Substitutions in a minibinder against a Bacillaceae FMN reductase-like protein

The target is an NADPH-dependent FMN reductase-like domain-containing protein from Bacillaceae.

Target sequence: MTKAVVITGSPKKTSRLNGPVVYVISDLELKGCDVSHVVVADLPAEDLLYANFTSDAIIHATQLVKDADIVVVATQVYKASYTGVLKCFLDLVPERGLAGKKVLPLAMGGTTAHLLMLEFALKPVLSVLGANAIEQGVFIQDKQVVRAADDSFELGEDCKLRLDQAVEGLLEGVTIEQVV

Starting binder sequence: MSKEEREQKAAMKKMAKFLRERVLIRIKMGKSAQDAIDKTIDTYKSLFAPSNIKTYKEALEEYFKEQGLL

Co-folded model of the target and the binder:
């Protein structure tokens, strides 16, 4: 069974980044993946900040990454880069912890002028962790994600199309066991 | 019941239906009903208020018990 882990790198648990993230989780599930969700903001802040490798919460979260065939790394753009809290978590991923995995970066920001942070900030870190199949990535503008009154998110149609294509790319060449 | 209460109740019903469908996917993958519920709640809890986590979890447990799966 194909395992996927989706990492939400926002320091705010209620971020609009959750809209695209949950959209991707749902699509991977519908396509037969066993999906786990690591919300970095739920991890103990002292363990992240001070690199406590022996924390049970950290060990569990990094074990989900280790077990995954597919890794989605989602972040908001902070200062033309990814978030500091995401870097704290990635610093705790073991050497070569993304080797042999398909990796999709997602970034959300206020202006498309920051889309280059995927290439010049985030992907270099993913490459150092051994990622050898990094997808193009998806840059999402904040305005394409609206929180509805029913706790759901509404995504722009172009955003949904690009996310759908990105998930198809992640699953290309991956064997999915299906239960009929 | 106020307008806001009616809208919130409708939203919770819609979310509960969504969560049930995702639990079923995990059961079809071979997870126990309880493990599927727990993992589904953990996976999607960022969508709903933390105060509603227990409510959604209990609603899922009740539903799957009624279905004979829990």
């Amino acid at each position: 069974m194909t395992k996927a882990v989706v990492i939400t790198g926002s320091p705010k648990k209620t971020s609009r980044l959750n809209g695209p993230v949950v959209y991707v989780i749902s699509d991977l599930e519908l396509k037969g993946c066993d999906v786990s969700h690591v919300v970095v903001a739920d991890l103990p802040a002292e363990d992240l900040l001070y690199a406590n490798f022996t924390s049970d919460a950290i060990i569990h979260a990094t074990q989900l990454v280790k077990d995954a065939d597919i890794v989605v790394v989602a972040t908001q753009v902070y200062k033309a880069s990814y978030t500091g809290v995401l870097k704290c978590f990635l610093d705790l991923v073991p050497e070569r912890g993304l080797a042999g995995k398909k990796v999709l970066p997602l970034a959300m920001g206020g202006t498309t002028a920051h889309l280059l942070m995927l290439e010049f900030a985030l992907k270099p870190v993913l490459s150092v962790l051994g990622a050898n199949a990094i997808e193009q990535g998806v840059f999402i503008q904040d305005k394409q994600v609206v929180r509805a009154a029913d706790d759901s998110f509404e995504l722009g149609e172009d955003c949904k199309l690009r996310l759908d294509q990105a998930v198809e790319g992640l699953l290309e060449g991956v064997t999915i066991e299906q239960v009929v | 019941m106020s307008k806001e209460e009616r809208e919130q109740k409708a939203a919770m019903k819609k979310m509960a239906k969504f969560l049930r469908e995702r639990v079923l996917i995990r059961i079809k993958m071979g997870k126990s009903a309880q493990d599927a519920i727990d993992k589904t709640i953990d996976t999607y809890k960022s969508l709903f208020a933390p105060s509603n986590i227990k409510t959604y979890k209990e609603a899922l447990e009740e539903y799957f018990k009624e279905q004979g799966l829990l």

All structures and binding effects are computed predictions, not measurements.

The first trial makes two substitutions in the binder, I25A in helix 1 and K45R in helix 2. I25 grazes target E29 and L30, and K45 grazes target D42. The complex is predicted to be much looser than with the starting binder, which remains the working design. The variant has no reliable placement on the target. Alanine may leave a gap in helix 1's packing, but such faint original contacts do not explain the size of the loss.

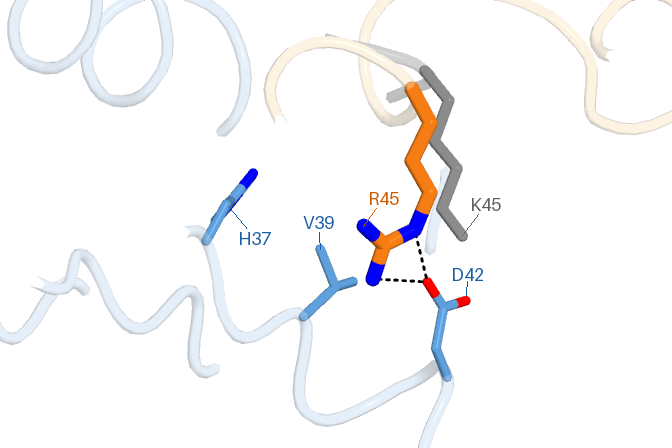
K45R near target H37, V39 and D42, with the old side chain in gray, the new one in orange and target residues in blue. The close-ups each come from a single predicted structure, whose polar contacts are dashed; the description keeps to bonds found in a majority of the models.

Trial 2 introduces S46V in helix 2, where the serine only brushes target K13, N18 and H37. The substitution helps predicted binding and enters the working design. V46 packs against target N18, H37 and V39, although binder M29 loses contact with target C33. The branched, nonpolar valine probably fills a space that the smaller serine leaves open.

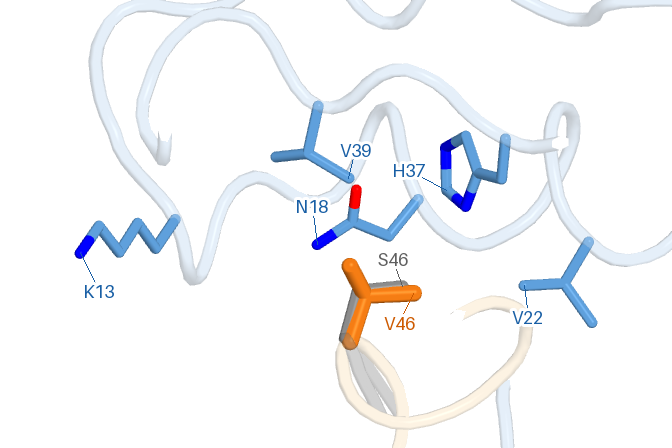
S46V with target K13, N18, V22, H37 and V39.

Trial 3 combines K28M in helix 1 with L47M in helix 2. K28 rests against target V180 and hydrogen-bonds to its backbone, while L47 sits against target V22 and F153. The pair makes the binder bind much worse in the prediction and is dropped. M28 has no persistent target contact, whereas M47 keeps the leucine's partners and adds target S152. Binder F48 and A49 reach target D151 and binder R22 bonds to the backbone of target S26, but binder A11 leaves target D150. The added contacts evidently do not compensate, and the cost cannot be assigned to either methionine.

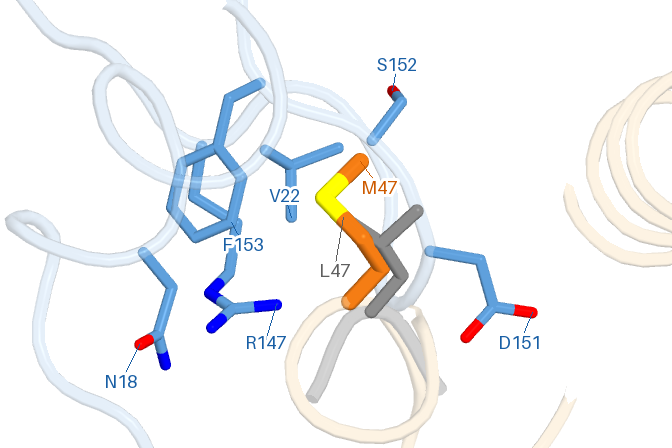
L47M with target N18, V22, R147, D151, S152 and F153.

Trial 4 pairs E7I in helix 1 with K31Q in the loop after it. E7 makes no lasting contact with the target, and K31 forms a salt bridge with target D34. The effect is to boost predicted binding, and both substitutions are carried forward. I7 packs on target D150, Q31 only skims target D34, and binder R26 takes over the salt bridge to that aspartate. Removing a negative charge near D150 and adding packing there is a plausible benefit, although neither substitution is tested alone.

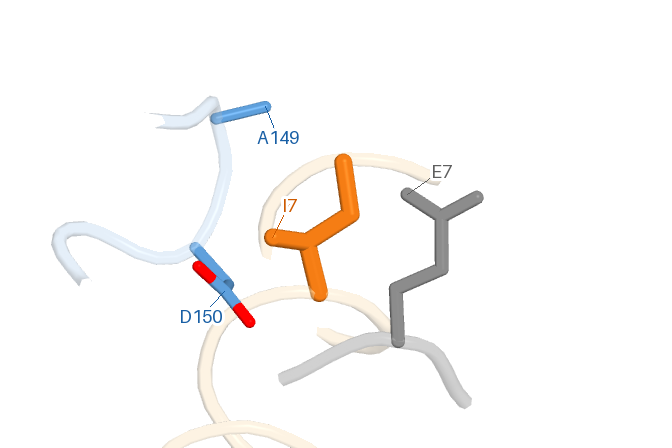
E7I with target A149 and D150.

Trial 5 tests K28E and K39R. In the current working design, K28 lightly touches target V179 and V180, while K39, in helix 2, lies against target S36 and hydrogen-bonds to it. The modelled complex is about as tight as before, so the working design is unchanged. E28 makes no regular contact, and R39 keeps the hydrogen bond and adds a salt bridge to target D34. Unless the two effects cancel, K28 matters little here and arginine adequately replaces K39.

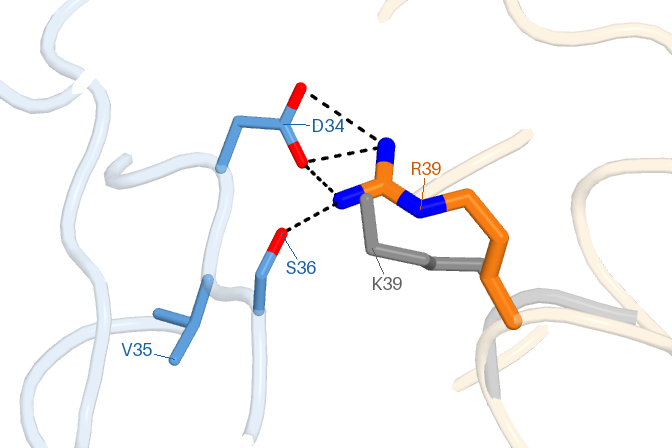
K39R with target D34, V35 and S36.

Trial 6 introduces M15R in helix 1 and F48L in the loop after helix 2. Neither original residue touches the target consistently. Together the substitutions help computed binding, and both join the working design. R15 hydrogen-bonds to the backbone of target D150, while L48 stays out of contact. A long, positively charged donor suits this acidic target loop and is the more obvious explanation, but an indirect contribution from L48 cannot be excluded.

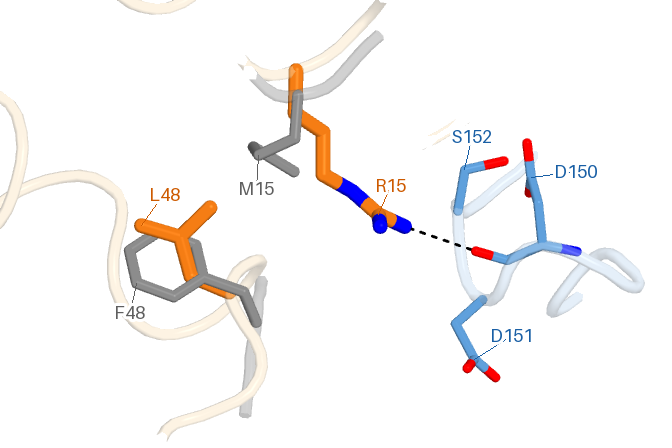
M15R and F48L with target D150, D151 and S152.

Trial 7 makes the single substitution R22H in helix 1. R22 hydrogen-bonds to the side chain and backbone of target S26, packs on target S26 and L30, and forms a salt bridge with target E29. Histidine is predicted to make the binder bind far worse and is not kept. H22 preserves the packing and hydrogen-bonds to S26 and E29, but the salt bridge and backbone bond disappear. Binder F18 and I25 settle against target S26 and L30, respectively, and binder I7 leaves target D150. The shorter, mostly neutral histidine apparently cannot replace arginine's reach and charge.

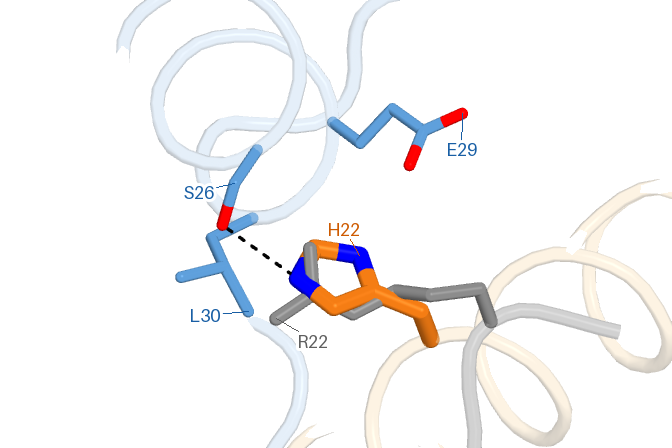
R22H with target S26, E29 and L30.

Trial 8 combines R22V with T43V in helix 2. R22 engages target S26, E29 and L30, while T43 packs on target I25 and shares a backbone hydrogen bond with target H37. The pair sharply reduces predicted binding and is discarded. No dependable binding arrangement emerges. Valine resembles threonine in shape but has none of arginine's polar chemistry, so R22V is the likelier cause, though T43V may contribute.

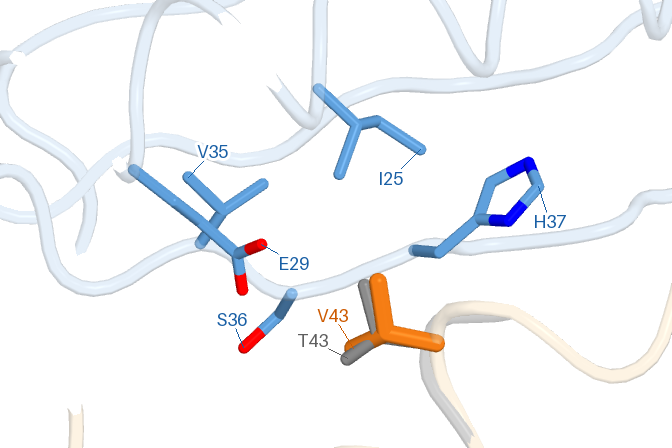
T43V with target I25, E29, V35, S36 and H37.

Trial 9 tests F18W in helix 1 together with L47M. F18 is in marginal contact with target S26, and L47 lies against target V22 and F153. The complex is expected to be looser than with the working design, which is retained. W18 still only grazes S26, and M47 keeps V22 but loses F153. Binder I7 also leaves target D150, and binder R22 loses its salt bridge to target E29. The larger ring adds no packing, and either substitution could be disturbing how the helices sit.

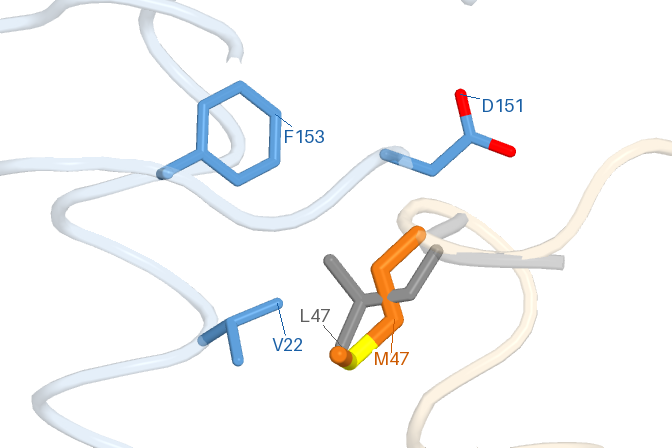
L47M with target V22, D151 and F153.

Trial 10 introduces Y44G in helix 2. The tyrosine packs against V22, I25 and E29 of the target helix and hydrogen-bonds to E29. The substitution severely hurts predicted binding and is not adopted. The variant finds no well-defined position on the target. Glycine removes both the ring and its hydroxyl, probably emptying a central part of the interface, and it may also destabilize helix 2.

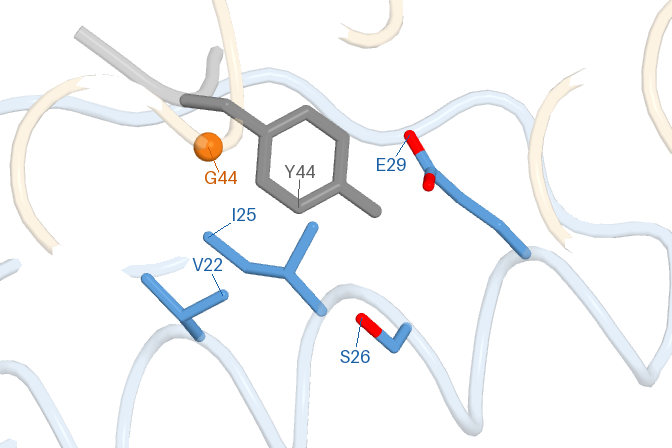
Y44G with target V22, I25, S26 and E29.

Trial 11 pairs R15Y with R26L, both in helix 1. R15 bonds to the backbone of target D150, while R26 forms salt bridges with target E29 and D34 and bonds to the backbone of target V35. The pair makes the binder bind far worse in the model and is dropped. Y15 bonds to the backbone of target S152 instead, L26 has no stable contact, and binder K39 moves its hydrogen bond from target S36 to the V35 backbone. Losing positive charge against acidic surfaces probably explains the result, with R26 the stronger suspect because nothing replaces its salt bridges.

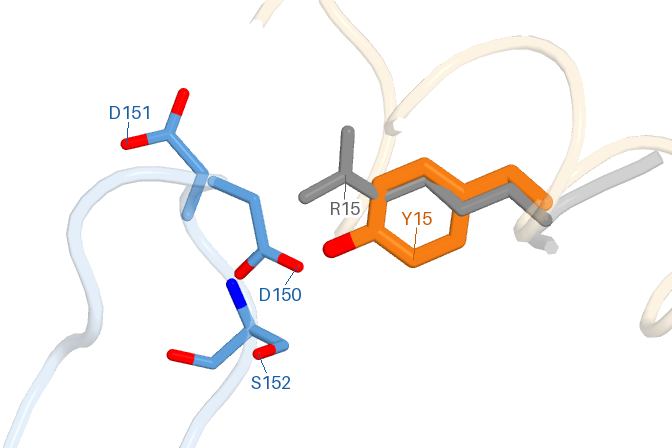
R15Y with target D150, D151 and S152.

Trial 12 makes the substitution R22M, again replacing the arginine that contacts target S26, E29 and L30. Predicted binding falls steeply, and the working design keeps R22. The variant cannot be placed on the target with confidence. Methionine offers much of arginine's length without its charge or hydrogen-bond donors, which suggests, together with the histidine result, that this position needs the charged end group.

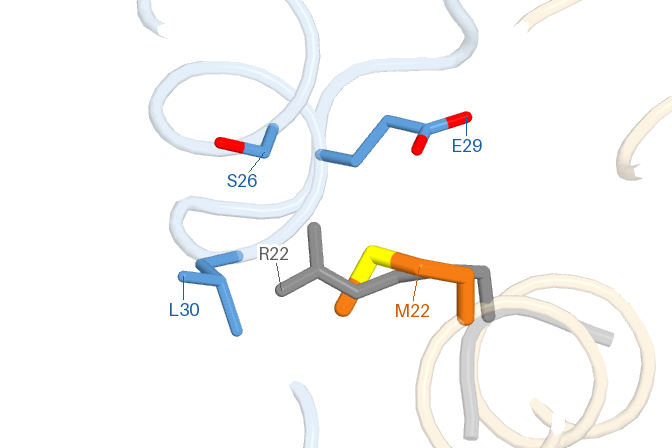
R22M with target S26, E29 and L30.

Trial 13 introduces K39S, replacing the lysine that packs on and hydrogen-bonds to target S36. The predicted complex is much looser, so K39 stays. Binder S39 has no sustained target contact, and binder R26 loses its salt bridge to target D34. Serine can form hydrogen bonds but is probably too short to reach the target strand, and it also removes a positive charge near D34.

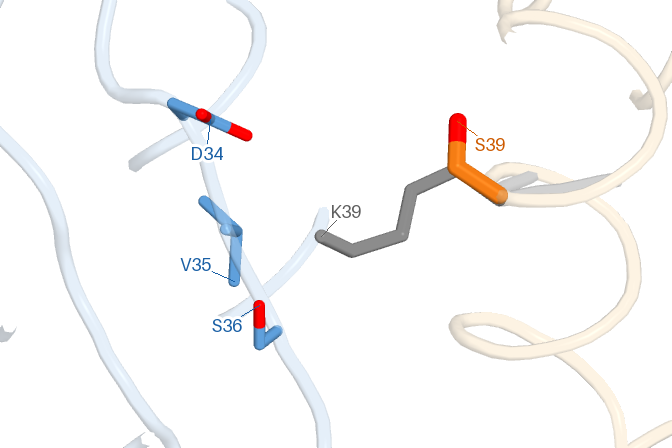
K39S with target D34, V35 and S36.

Trial 14 combines A11L in helix 1 with L47I. A11 sits against target D150, and L47 against target V22 and F153. The substitutions hurt predicted binding and are not carried forward. Both new residues keep the same partners, and binder R15 gains a salt bridge to target D150, but binder I7 loses its packing there. The bulkier L11 may push I7 away, or isoleucine may fit less well than leucine; the contacts do not distinguish these explanations.

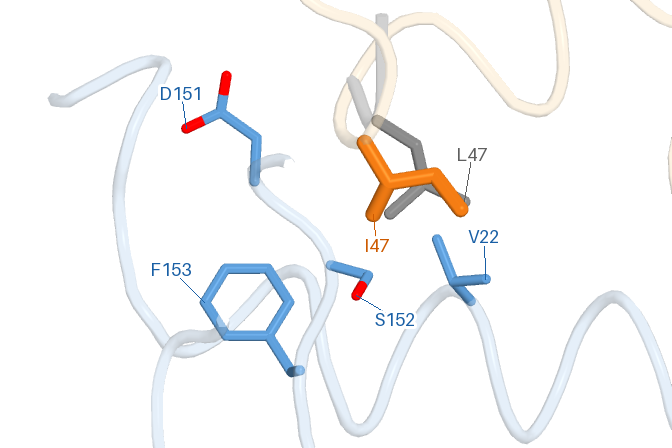
L47I with target V22, D151, S152 and F153.

Trial 15 tests R22F and K39L, replacing the arginine facing target S26, E29 and L30 and the lysine on target S36. This variant is predicted to bind far worse and is set aside. It has no convincing docked arrangement. Both positions lose charge and hydrogen bonding, consistent with the earlier losses at each, although their separate shares are unknown.

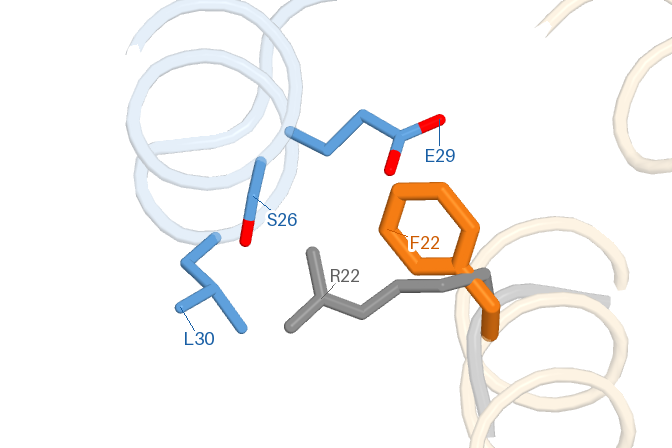
R22F with target S26, E29 and L30, with the variant laid onto the earlier design's pose.

Trial 16 introduces K39R alone, at the lysine contacting target S36. It leaves predicted binding essentially as it was, and the working design keeps lysine. R39 retains the S36 hydrogen bond and adds both a salt bridge to target D34 and a bond to the backbone of target V35. Binder R26 already engages those two residues, which may be why the extra contacts bring no gain. Either long, basic side chain appears to suffice.

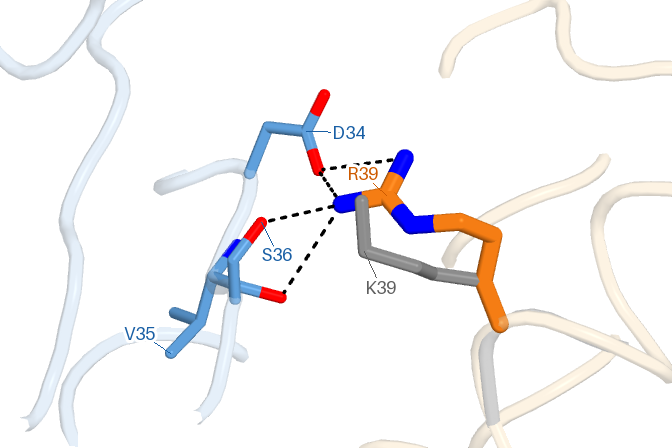
K39R with target D34, V35 and S36.

Trial 17 changes neighboring residues of helix 2 with V46E and L47V. V46 packs on target N18, H37 and V39, and L47 on target V22 and F153. The modelled complex is far looser, and neither substitution is kept. The binder shifts, leaving E46 only brushing target N18 and V22, while V47 packs on target N18, V22 and F153 and forms a backbone-to-backbone hydrogen bond with F153. Binder A11, K14 and R15 gain contacts with target A149, E154 and D150, respectively. However, binder I7 leaves D150, R15 loses its backbone bond there, and R22 loses its salt bridge to target E29. Placing a charge where valine packed, while shortening its neighbor, probably unseats the helix.

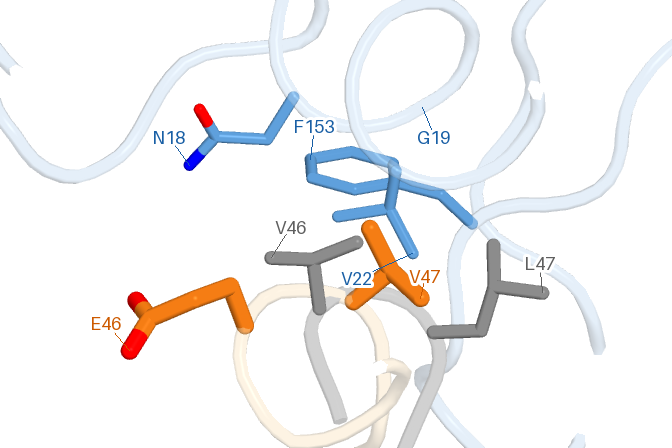
L47V and V46E with target N18, G19, V22 and F153, with the old binder laid onto the new pose.

Trial 18 introduces I7P in helix 1, where the isoleucine rests on target D150. The substitution hurts predicted binding, so I7 is retained. P7 does not hold contact with the target, although binder T43 gains a hydrogen bond to the backbone of target V35. The loss supports a role for packing at position 7, but proline may also distort the helix.

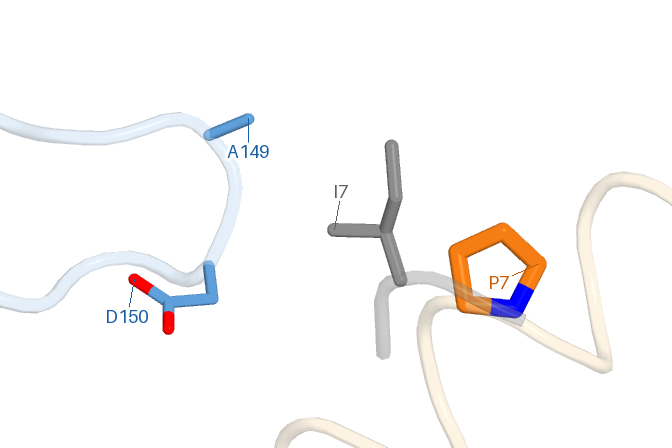
I7P with target A149 and D150.

The best design overall is the working design from trial 6, carrying E7I, M15R, K31Q, S46V and F48L. It is predicted to bind far better than the starting binder, with a confidently modelled interface.

Final binder sequence: MSKEERIQKAAMKKRAKFLRERVLIRIKMGQSAQDAIDKTIDTYKVLLAPSNIKTYKEALEEYFKEQGLL

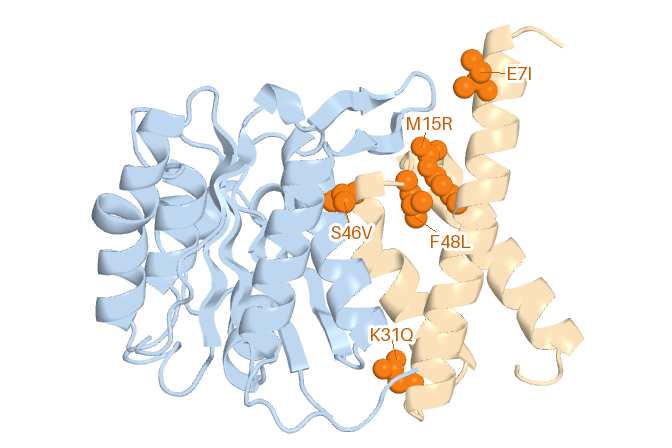
The whole final complex, with the target in pale blue, the binder in pale orange and side chains that differ from the start as orange spheres.

The predictions favor a binder that presents long, basic side chains to the target's acidic and polar surface. Binder position 22 needs arginine against target S26, E29 and L30, and position 39 takes lysine or arginine against target S36. Binder R26, bridging target E29 and D34, and R15, at the backbone of target D150, also appear valuable, though the evidence comes from paired substitutions.

They also favor close packing beside these polar contacts. In helix 2, binder Y44 covers target V22, I25 and E29, V46 fits against target N18, H37 and V39, and L47 lies on target V22 and F153, with T43 alongside on target I25. In helix 1, the nonpolar I7 and small A11 rest on target D150. The changes to avoid are neutral residues at binder position 22, a short side chain at 39, glycine at 44 and proline at 7. Less certainly, the predictions disfavor removing R26, placing an acid at 46 or replacing L47. Additional contacts do not by themselves improve predicted binding, particularly when existing ones are displaced.